# Shaping a minibinder against an AraC-type DNA-binding protein

The target is an AraC-type DNA-binding protein from Cytophagales, possibly a single domain of it.

Target sequence: MEEQKPYLQSDLSLSKLAGQLNTSPHHLSQLLNDRLDQSFFDMLATYRVREAQLLLNDPATAHLKIDEIAERVGYNSTSAFHTAFKRLTNQTPAQFRAKGLGQGA

Starting design: SSEELIEALIELAIEGKREIQSEYAEGGGGPRVDEEFLRRAARYYARKFHELAPSLDLEATAEVFFEIFLETLRRLRQ

Here is the predicted structure of the unmutated complex.
């Protein structure tokens, strides 16, 4: 079956639960990832990738190179950005931008 | 206390992960371990957690458990 899209919905539920437990989403995701030997709860990467998606599809910033978008959302390494982006969206940033122009339809 | 509830949440998640792994192994690759099974397991463990923390959002808890169990299944199928 297809994987859940996008990971952002699970992050909202995690954030709500973390707030109710009087902890931060970062702390709770870190504990879950460490104790379950899983790394799917990564709030920082999720926020950065979401910001990148907005920049990729915004006409005002659609001219920026992928390297420039990666830098703007906080990555020191374009390779790390591509890895996080693909893991969280199942597409490369370039694929997302190209489809966003047609996917908006 | 919050620390005790967080630890209970984690231990229930571990228990559920182990149940998924066991059911997958017994089913010869897991024909009975599908998305509906994971949803039922997530609700079961969320209800167990809710007994310890009745003020917490049951649905948010269930979604967190479901995501954990879904990732468990994805790893088993690789």
């Amino acid at each position: 079956m297809e994987e859940q899209k996008p990971y952002l919905q699970s992050d909202l539920s995690l954030s709500k639960l973390a707030g109710q437990l009087n902890t931060s989403p970062h702390h709770l995701s870190q504990l879950l990832n460490d104790r379950l030997d899983q790394s799917f709860f990564d709030m920082l990467a999720t926020y950065r990738v979401r910001e990148a998606q907005l920049l990729l599809n915004d006409p005002a910033t659609a001219h920026l190179k992928i390297d420039e978008i990666a830098e703007r959302v906080g990555y020191n390494s374009t390779s790390a950005f591509h890895t996080a982006f693909k893991r969280l969206t199942n597409q490369t940033p370039a694929q997302f931008r190209a489809k966003g122009l047609g996917q908006g339809a | 206390s919050s620390e005790e509830l967080i630890e209970a949440l984690i231990e229930l998640a571990i228990e559920g992960k182990r149940e998924i792994q066991s059911e997958y192994a017994e089913g010869g690759g897991g024909p009975r371990v599908d998305e509906e099974f994971l949803r039922r397991a997530a609700r079961y463990y969320a209800r167990k957690f809710h007994e310890l923390a009745p003020s917490l959002d049951l649905e948010a808890t269930a979604e967190v458990f479901f995501e954990i169990f879904l990732e468990t299944l994805r790893r088993l199928r690789q």

The design is a 78-residue helical minibinder. Its first helix lies along the target's L17, L21, T23, R35 and L36. Its third helix covers target residues including S13, L14 and Q38, and the loop leading into that helix meets target K16 and Q20.

All structures and binding effects described here are computed, not measured. Each variant carries one or two swaps in the binder and is compared with the parent sequence, the best design up to that point.

## 1. D57A

Problem: Binder D57, in the loop, packs against target K16, forms a salt bridge with it, and hydrogen-bonds through its backbone to target Q20. What happens with alanine here?

Solution: Predicted binding is about the same, so the parent sequence stays. A57 loses the salt bridge but keeps the packing and the backbone bond, which suggests the charge pair adds little.

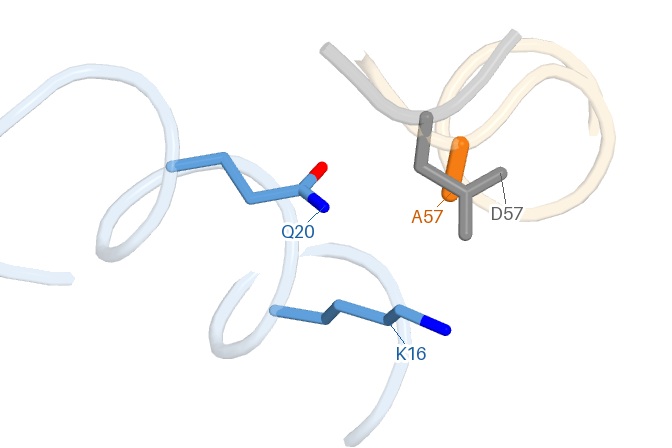
D57A beside target K16 and Q20, with the old side chain gray, the new one orange and target residues blue. The close-ups each come from a single predicted structure, whose polar contacts are dashed; the text counts only contacts that most of the models share.

## 2. A60T and R75N

Problem: In helix 3, binder A60 rests on target S13 and K16, while R75 packs against target Q38 and hydrogen-bonds to the backbone of target D37. How do threonine and asparagine compare?

Solution: The pair makes no real difference to the prediction and is set aside. T60 additionally reaches target L17, while N75 only grazes target S39. Either both swaps matter little or their effects cancel.

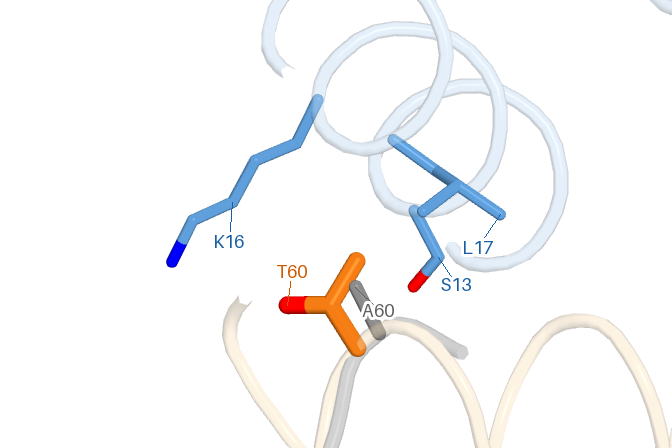
A60T with target S13, K16 and L17.

## 3. A25L

Problem: Binder A25, in helix 1, has no steady contact with the target. What does a leucine do there?

Solution: A25L is expected to help, and it enters the parent sequence. L25 packs against target Y47 and the pose shifts, with binder I14 moving from target L36 to R35 and S39. A longer hydrophobic side chain probably reaches an aromatic surface that alanine cannot, though the repositioning may contribute too.

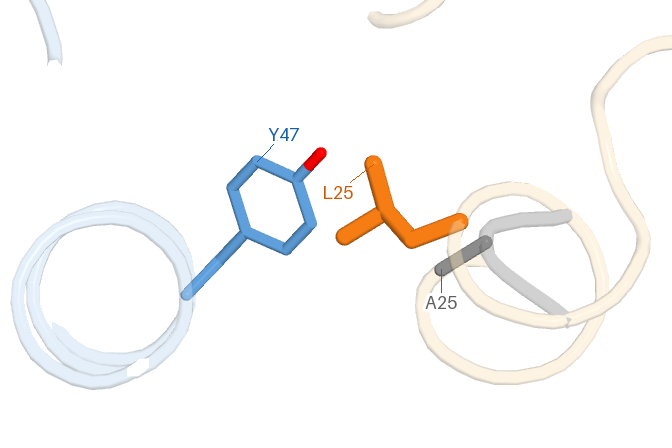
A25L near target Y47, with the old binder laid onto the new pose.

## 4. E71R

Problem: In the shifted pose, binder E71 in helix 3 lies against target P6 and Y7. What follows from reversing its charge?

Solution: The variant is predicted to bind about as well as the parent sequence, which is kept. R71 trades that packing for a hydrogen bond to target N33 and a salt bridge with target D37. Such polar contacts compete with water, which may explain the even exchange.

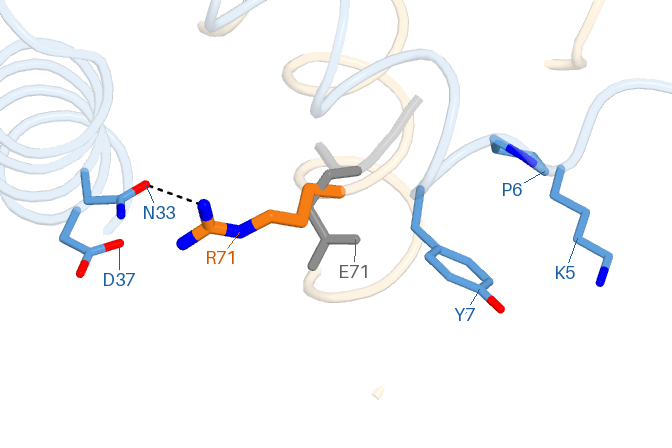
E71R among target K5, P6, Y7, N33 and D37.

## 5. Q21M and R75L

Problem: Binder Q21, in helix 1, packs against target F40 and M43. Binder R75 now touches target Y7 and F40 and forms a salt bridge with target D37. What if methionine and leucine take their places?

Solution: This variant is a better predicted binder, and both swaps are carried forward. M21 adds target L44 to the old contacts, L75 keeps only target F40, and binder L25 gains a backbone hydrogen bond to target Y47. Nonpolar side chains plausibly suit this greasy patch better than polar ones, but neither swap can be credited alone.

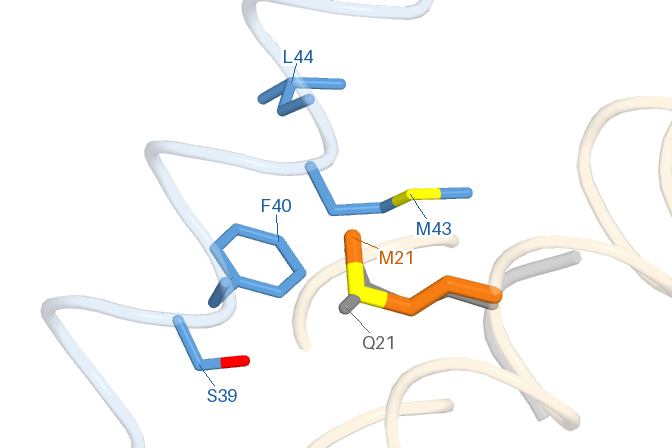
Q21M with target S39, F40, M43 and L44.

## 6. K17Q

Problem: Binder K17, in helix 1, packs against target L36 and F40. How does glutamine fare in its place?

Solution: The swap improves predicted binding and joins the parent sequence. Q17 keeps the packing and hydrogen-bonds to target S39 and to the backbone of target L36 and F40. Its neutral amide can both donate and accept hydrogen bonds, likely a better match than a charge held among hydrophobic residues.

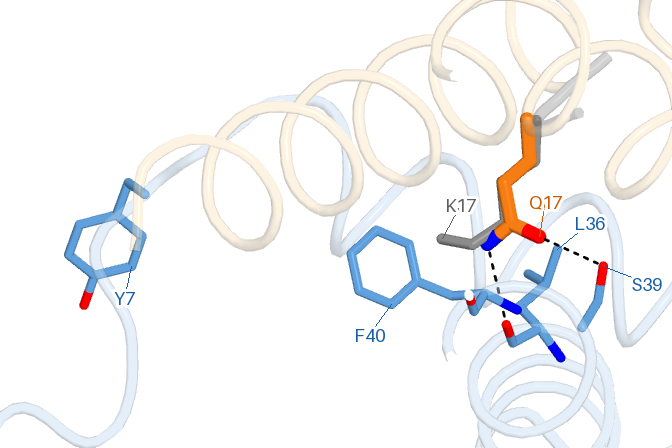
K17Q with target Y7, L36, S39 and F40.

## 7. S2M and I10W

Problem: At the start of helix 1, binder S2 hydrogen-bonds to target N22 and the backbone of target L21. Further along, binder I10 packs against target R35. What do methionine and tryptophan bring?

Solution: Together they are expected to hurt, and both are dropped. M2 touches target L21 but loses the serine's hydrogen bonds. W10 adds target L31, while binder A13 and I68 lose contact with target L36 and L32, respectively. The missing bonds or the ring's bulk could be responsible.

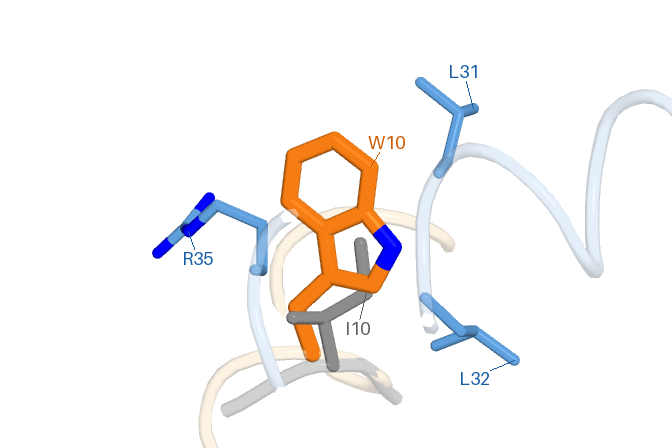
I10W beside target L31, L32 and R35.

## 8. L56N and D57S

Problem: Binder L56 sits against target Q20 and L21, and its loop neighbor D57 meets target K16 and Q20. How does the loop respond to asparagine and serine?

Solution: The prediction hardly moves, and the parent sequence stands. N56 touches target L17 and Q20. S57 gives up the salt bridge but retains the backbone bond to target Q20, an interaction that needs no particular side chain and may explain the tolerance.

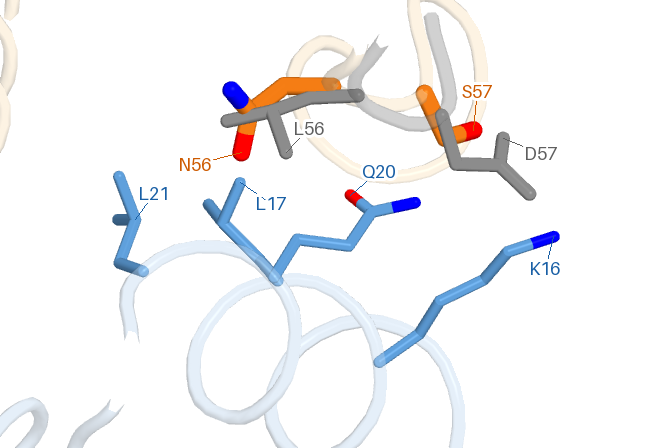
L56N and D57S with target K16, L17, Q20 and L21.

## 9. T72M and L76I

Problem: Binder T72 and L76, late in helix 3, both pack against target F40. What is the effect of methionine at 72 and isoleucine at 76?

Solution: The result is a poorer predicted binder, which is not kept. Both new residues still touch target F40, but binder Q17 loses its hydrogen bonds to target L36, S39 and F40. Repacking around the ring may disturb that network, and either swap could be the cause.

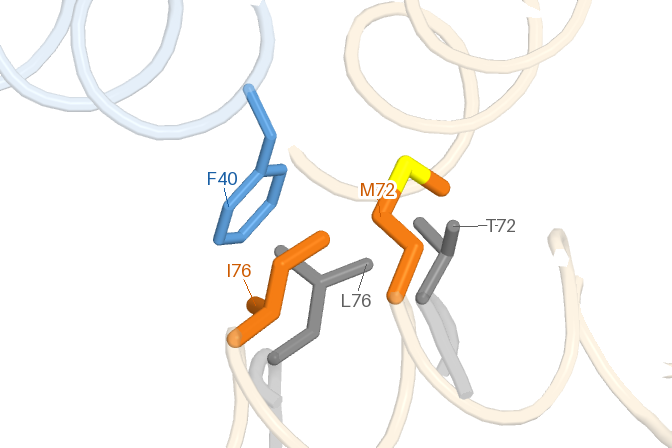
T72M and L76I around target F40.

## 10. A60L

Problem: Binder A60 now touches just target S13. What happens when it grows to leucine?

Solution: Expected binding stays level, so alanine remains. L60 extends to target K16 and L17, but binder D57 loses its contacts with that lysine and binder A13 leaves target L36. The larger side chain seems to exchange contacts without a net gain.

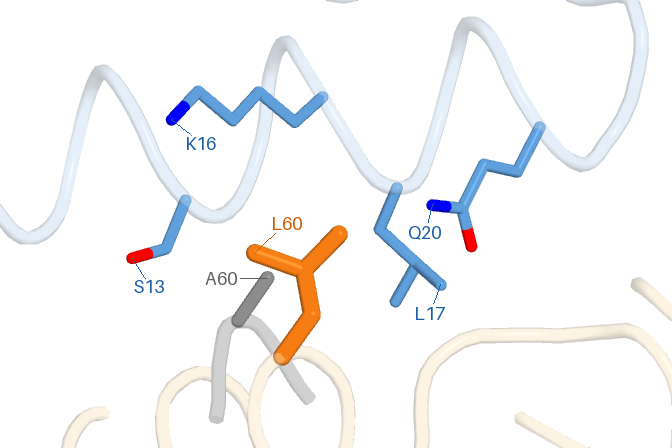
A60L with target S13, K16, L17 and Q20.

## 11. I6F and R18K

Problem: In helix 1, binder I6 packs against target L21 and T23, and binder R18 against target M43. How do phenylalanine and lysine perform?

Solution: Predicted binding weakens, and the parent sequence is retained. F6 and K18 touch the same target residues as before, but binder S2 loses its hydrogen bond to target N22. The nearby ring at position 6 may nudge the start of the helix, although the two swaps are not separated here.

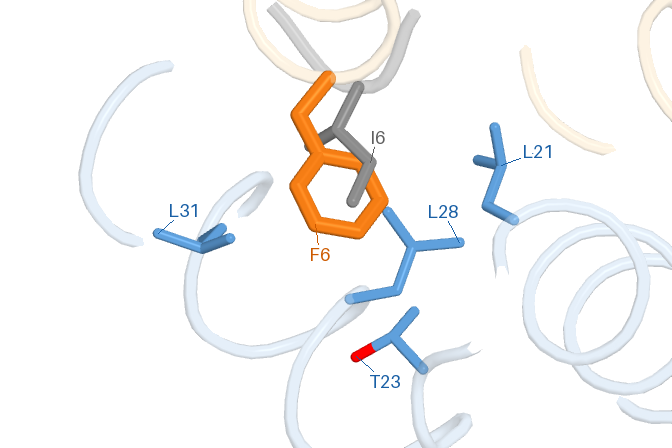
I6F among target L21, T23, L28 and L31.

## 12. L76F

Problem: Binder L76 lies against target F40. What does an aromatic ring do in this spot?

Solution: L76F is expected to hurt and is discarded. F76 touches target L44 as well as F40, and binder Q17 picks up target M43, so the contacts do not explain the decline. Leucine's shape may simply fit better.

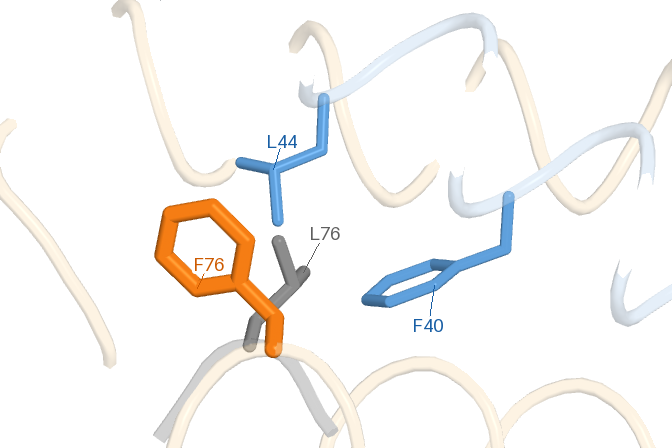
L76F beside target F40 and L44.

## 13. L25M

Problem: Binder L25 packs against target Y47 and hydrogen-bonds to it through the backbone. How does methionine compare?

Solution: The two are about equal in predicted binding, and leucine stays. M25 keeps the packing without the backbone bond. Taken with the earlier gain over alanine, this suggests that what counts is a nonpolar side chain long enough to reach the tyrosine.

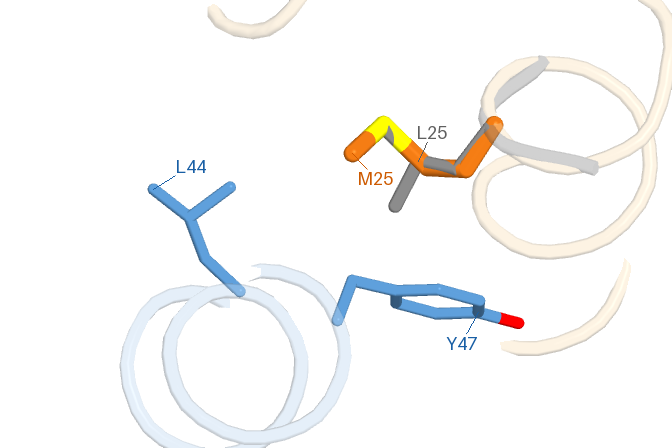
L25M with target L44 and Y47.

## 14. E7Y and I10H

Problem: Binder E7 forms a salt bridge with target R35, and binder I10 packs against the same arginine. What if they become tyrosine and histidine?

Solution: This pair makes a poorer predicted binder and goes no further. Y7 only brushes target R35, while H10 touches target L32 and R35. Losing the charge partner could be the cost, as could placing a polar ring where isoleucine sat.

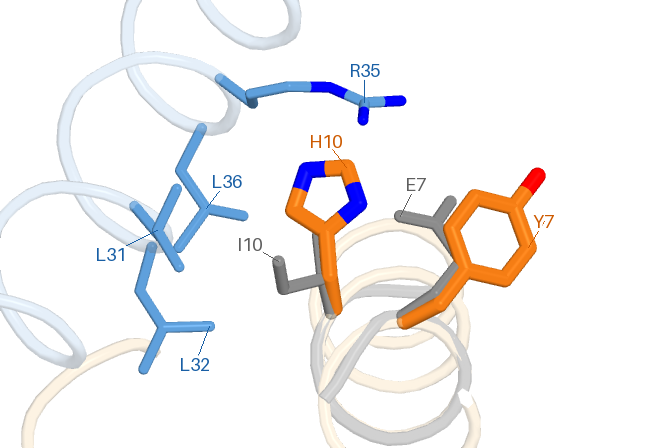
E7Y and I10H with target L31, L32, R35 and L36.

## 15. I10Y and L56T

Problem: Binder I10 meets target R35, and binder L56 meets target Q20 and L21. What comes of tyrosine at 10 and threonine at 56?

Solution: The combination is expected to hurt, leaving the parent sequence in place. Y10 stays on target R35, and T56 touches target L17 and Q20. Binder I14 loses target S39, and binder Q17 loses its packing on target L36 and its bond to the target F40 backbone. Since the loop tolerated earlier changes, the ring at 10 is the likelier cause, though it is never tested alone.

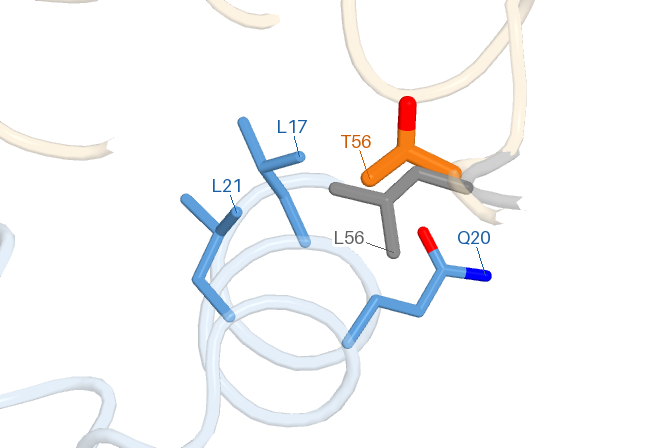
L56T with target L17, Q20 and L21.

## 16. R18K and F49Y

Problem: Binder R18 packs against target M43, while F49, in helix 2, only skims target L17 and L21. What do lysine and tyrosine change?

Solution: Predicted binding is essentially unchanged, and neither swap is adopted. K18 keeps target M43, and Y49 just grazes target L21. Both swaps are conservative and appear tolerated, which points toward I6F as the trouble in variant 11, without proving it.

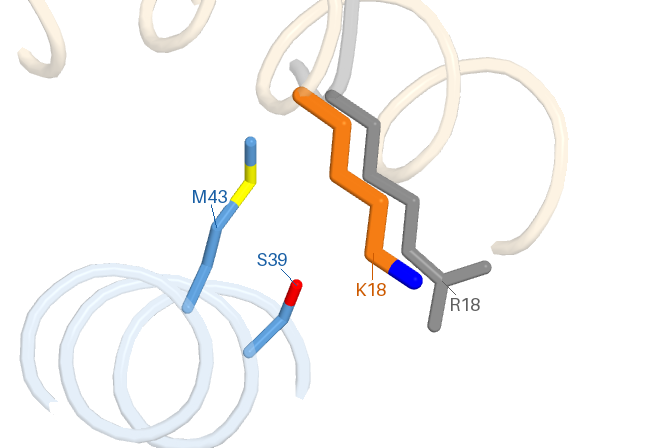
R18K beside target S39 and M43.

## The final design

The best design is variant 6, which carries K17Q, Q21M, A25L and R75L. It is a far better predicted binder than the starting design, and its modelled interface is confident.

Final design: SSEELIEALIELAIEGQREIMSEYLEGGGGPRVDEEFLRRAARYYARKFHELAPSLDLEATAEVFFEIFLETLRLLRQ

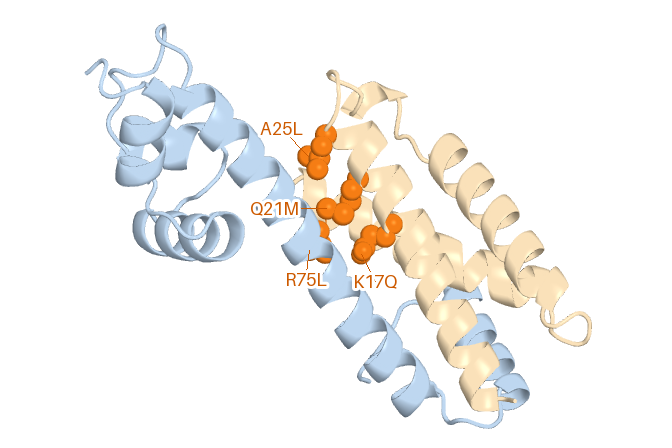
The whole final complex, with the target pale blue, the binder pale orange and side chains that differ from the start as orange spheres.

## What this target wants

The predictions favor nonpolar coverage of the target's F40, M43, L44 and Y47. On the binder, that means leucine or methionine at 25, methionine at 21 together with leucine at 75, and leucine retained at 76 beside T72. Next to this patch, they favor glutamine over lysine at binder position 17, where an amide can bond to target S39 and the nearby backbone.

Earlier in helix 1, the modelled interface rests on binder S2 bonding to target L21 and N22, E7 pairing with target R35, and isoleucines at 6 and 10. Binder L5, L9, A13, V64 and I68 cover target leucines, though none of them is varied here. Binder positions 56, 57, 60 and 71 look more permissive, and salt bridges from 57 or 71 bring no clear predicted benefit.

The predictions argue against aromatic rings at binder positions 6, 10 and 76, although only 76 is tested alone, and against changes that disturb the hydrogen bonds of binder Q17. Touching more of the target does not by itself make a better predicted binder.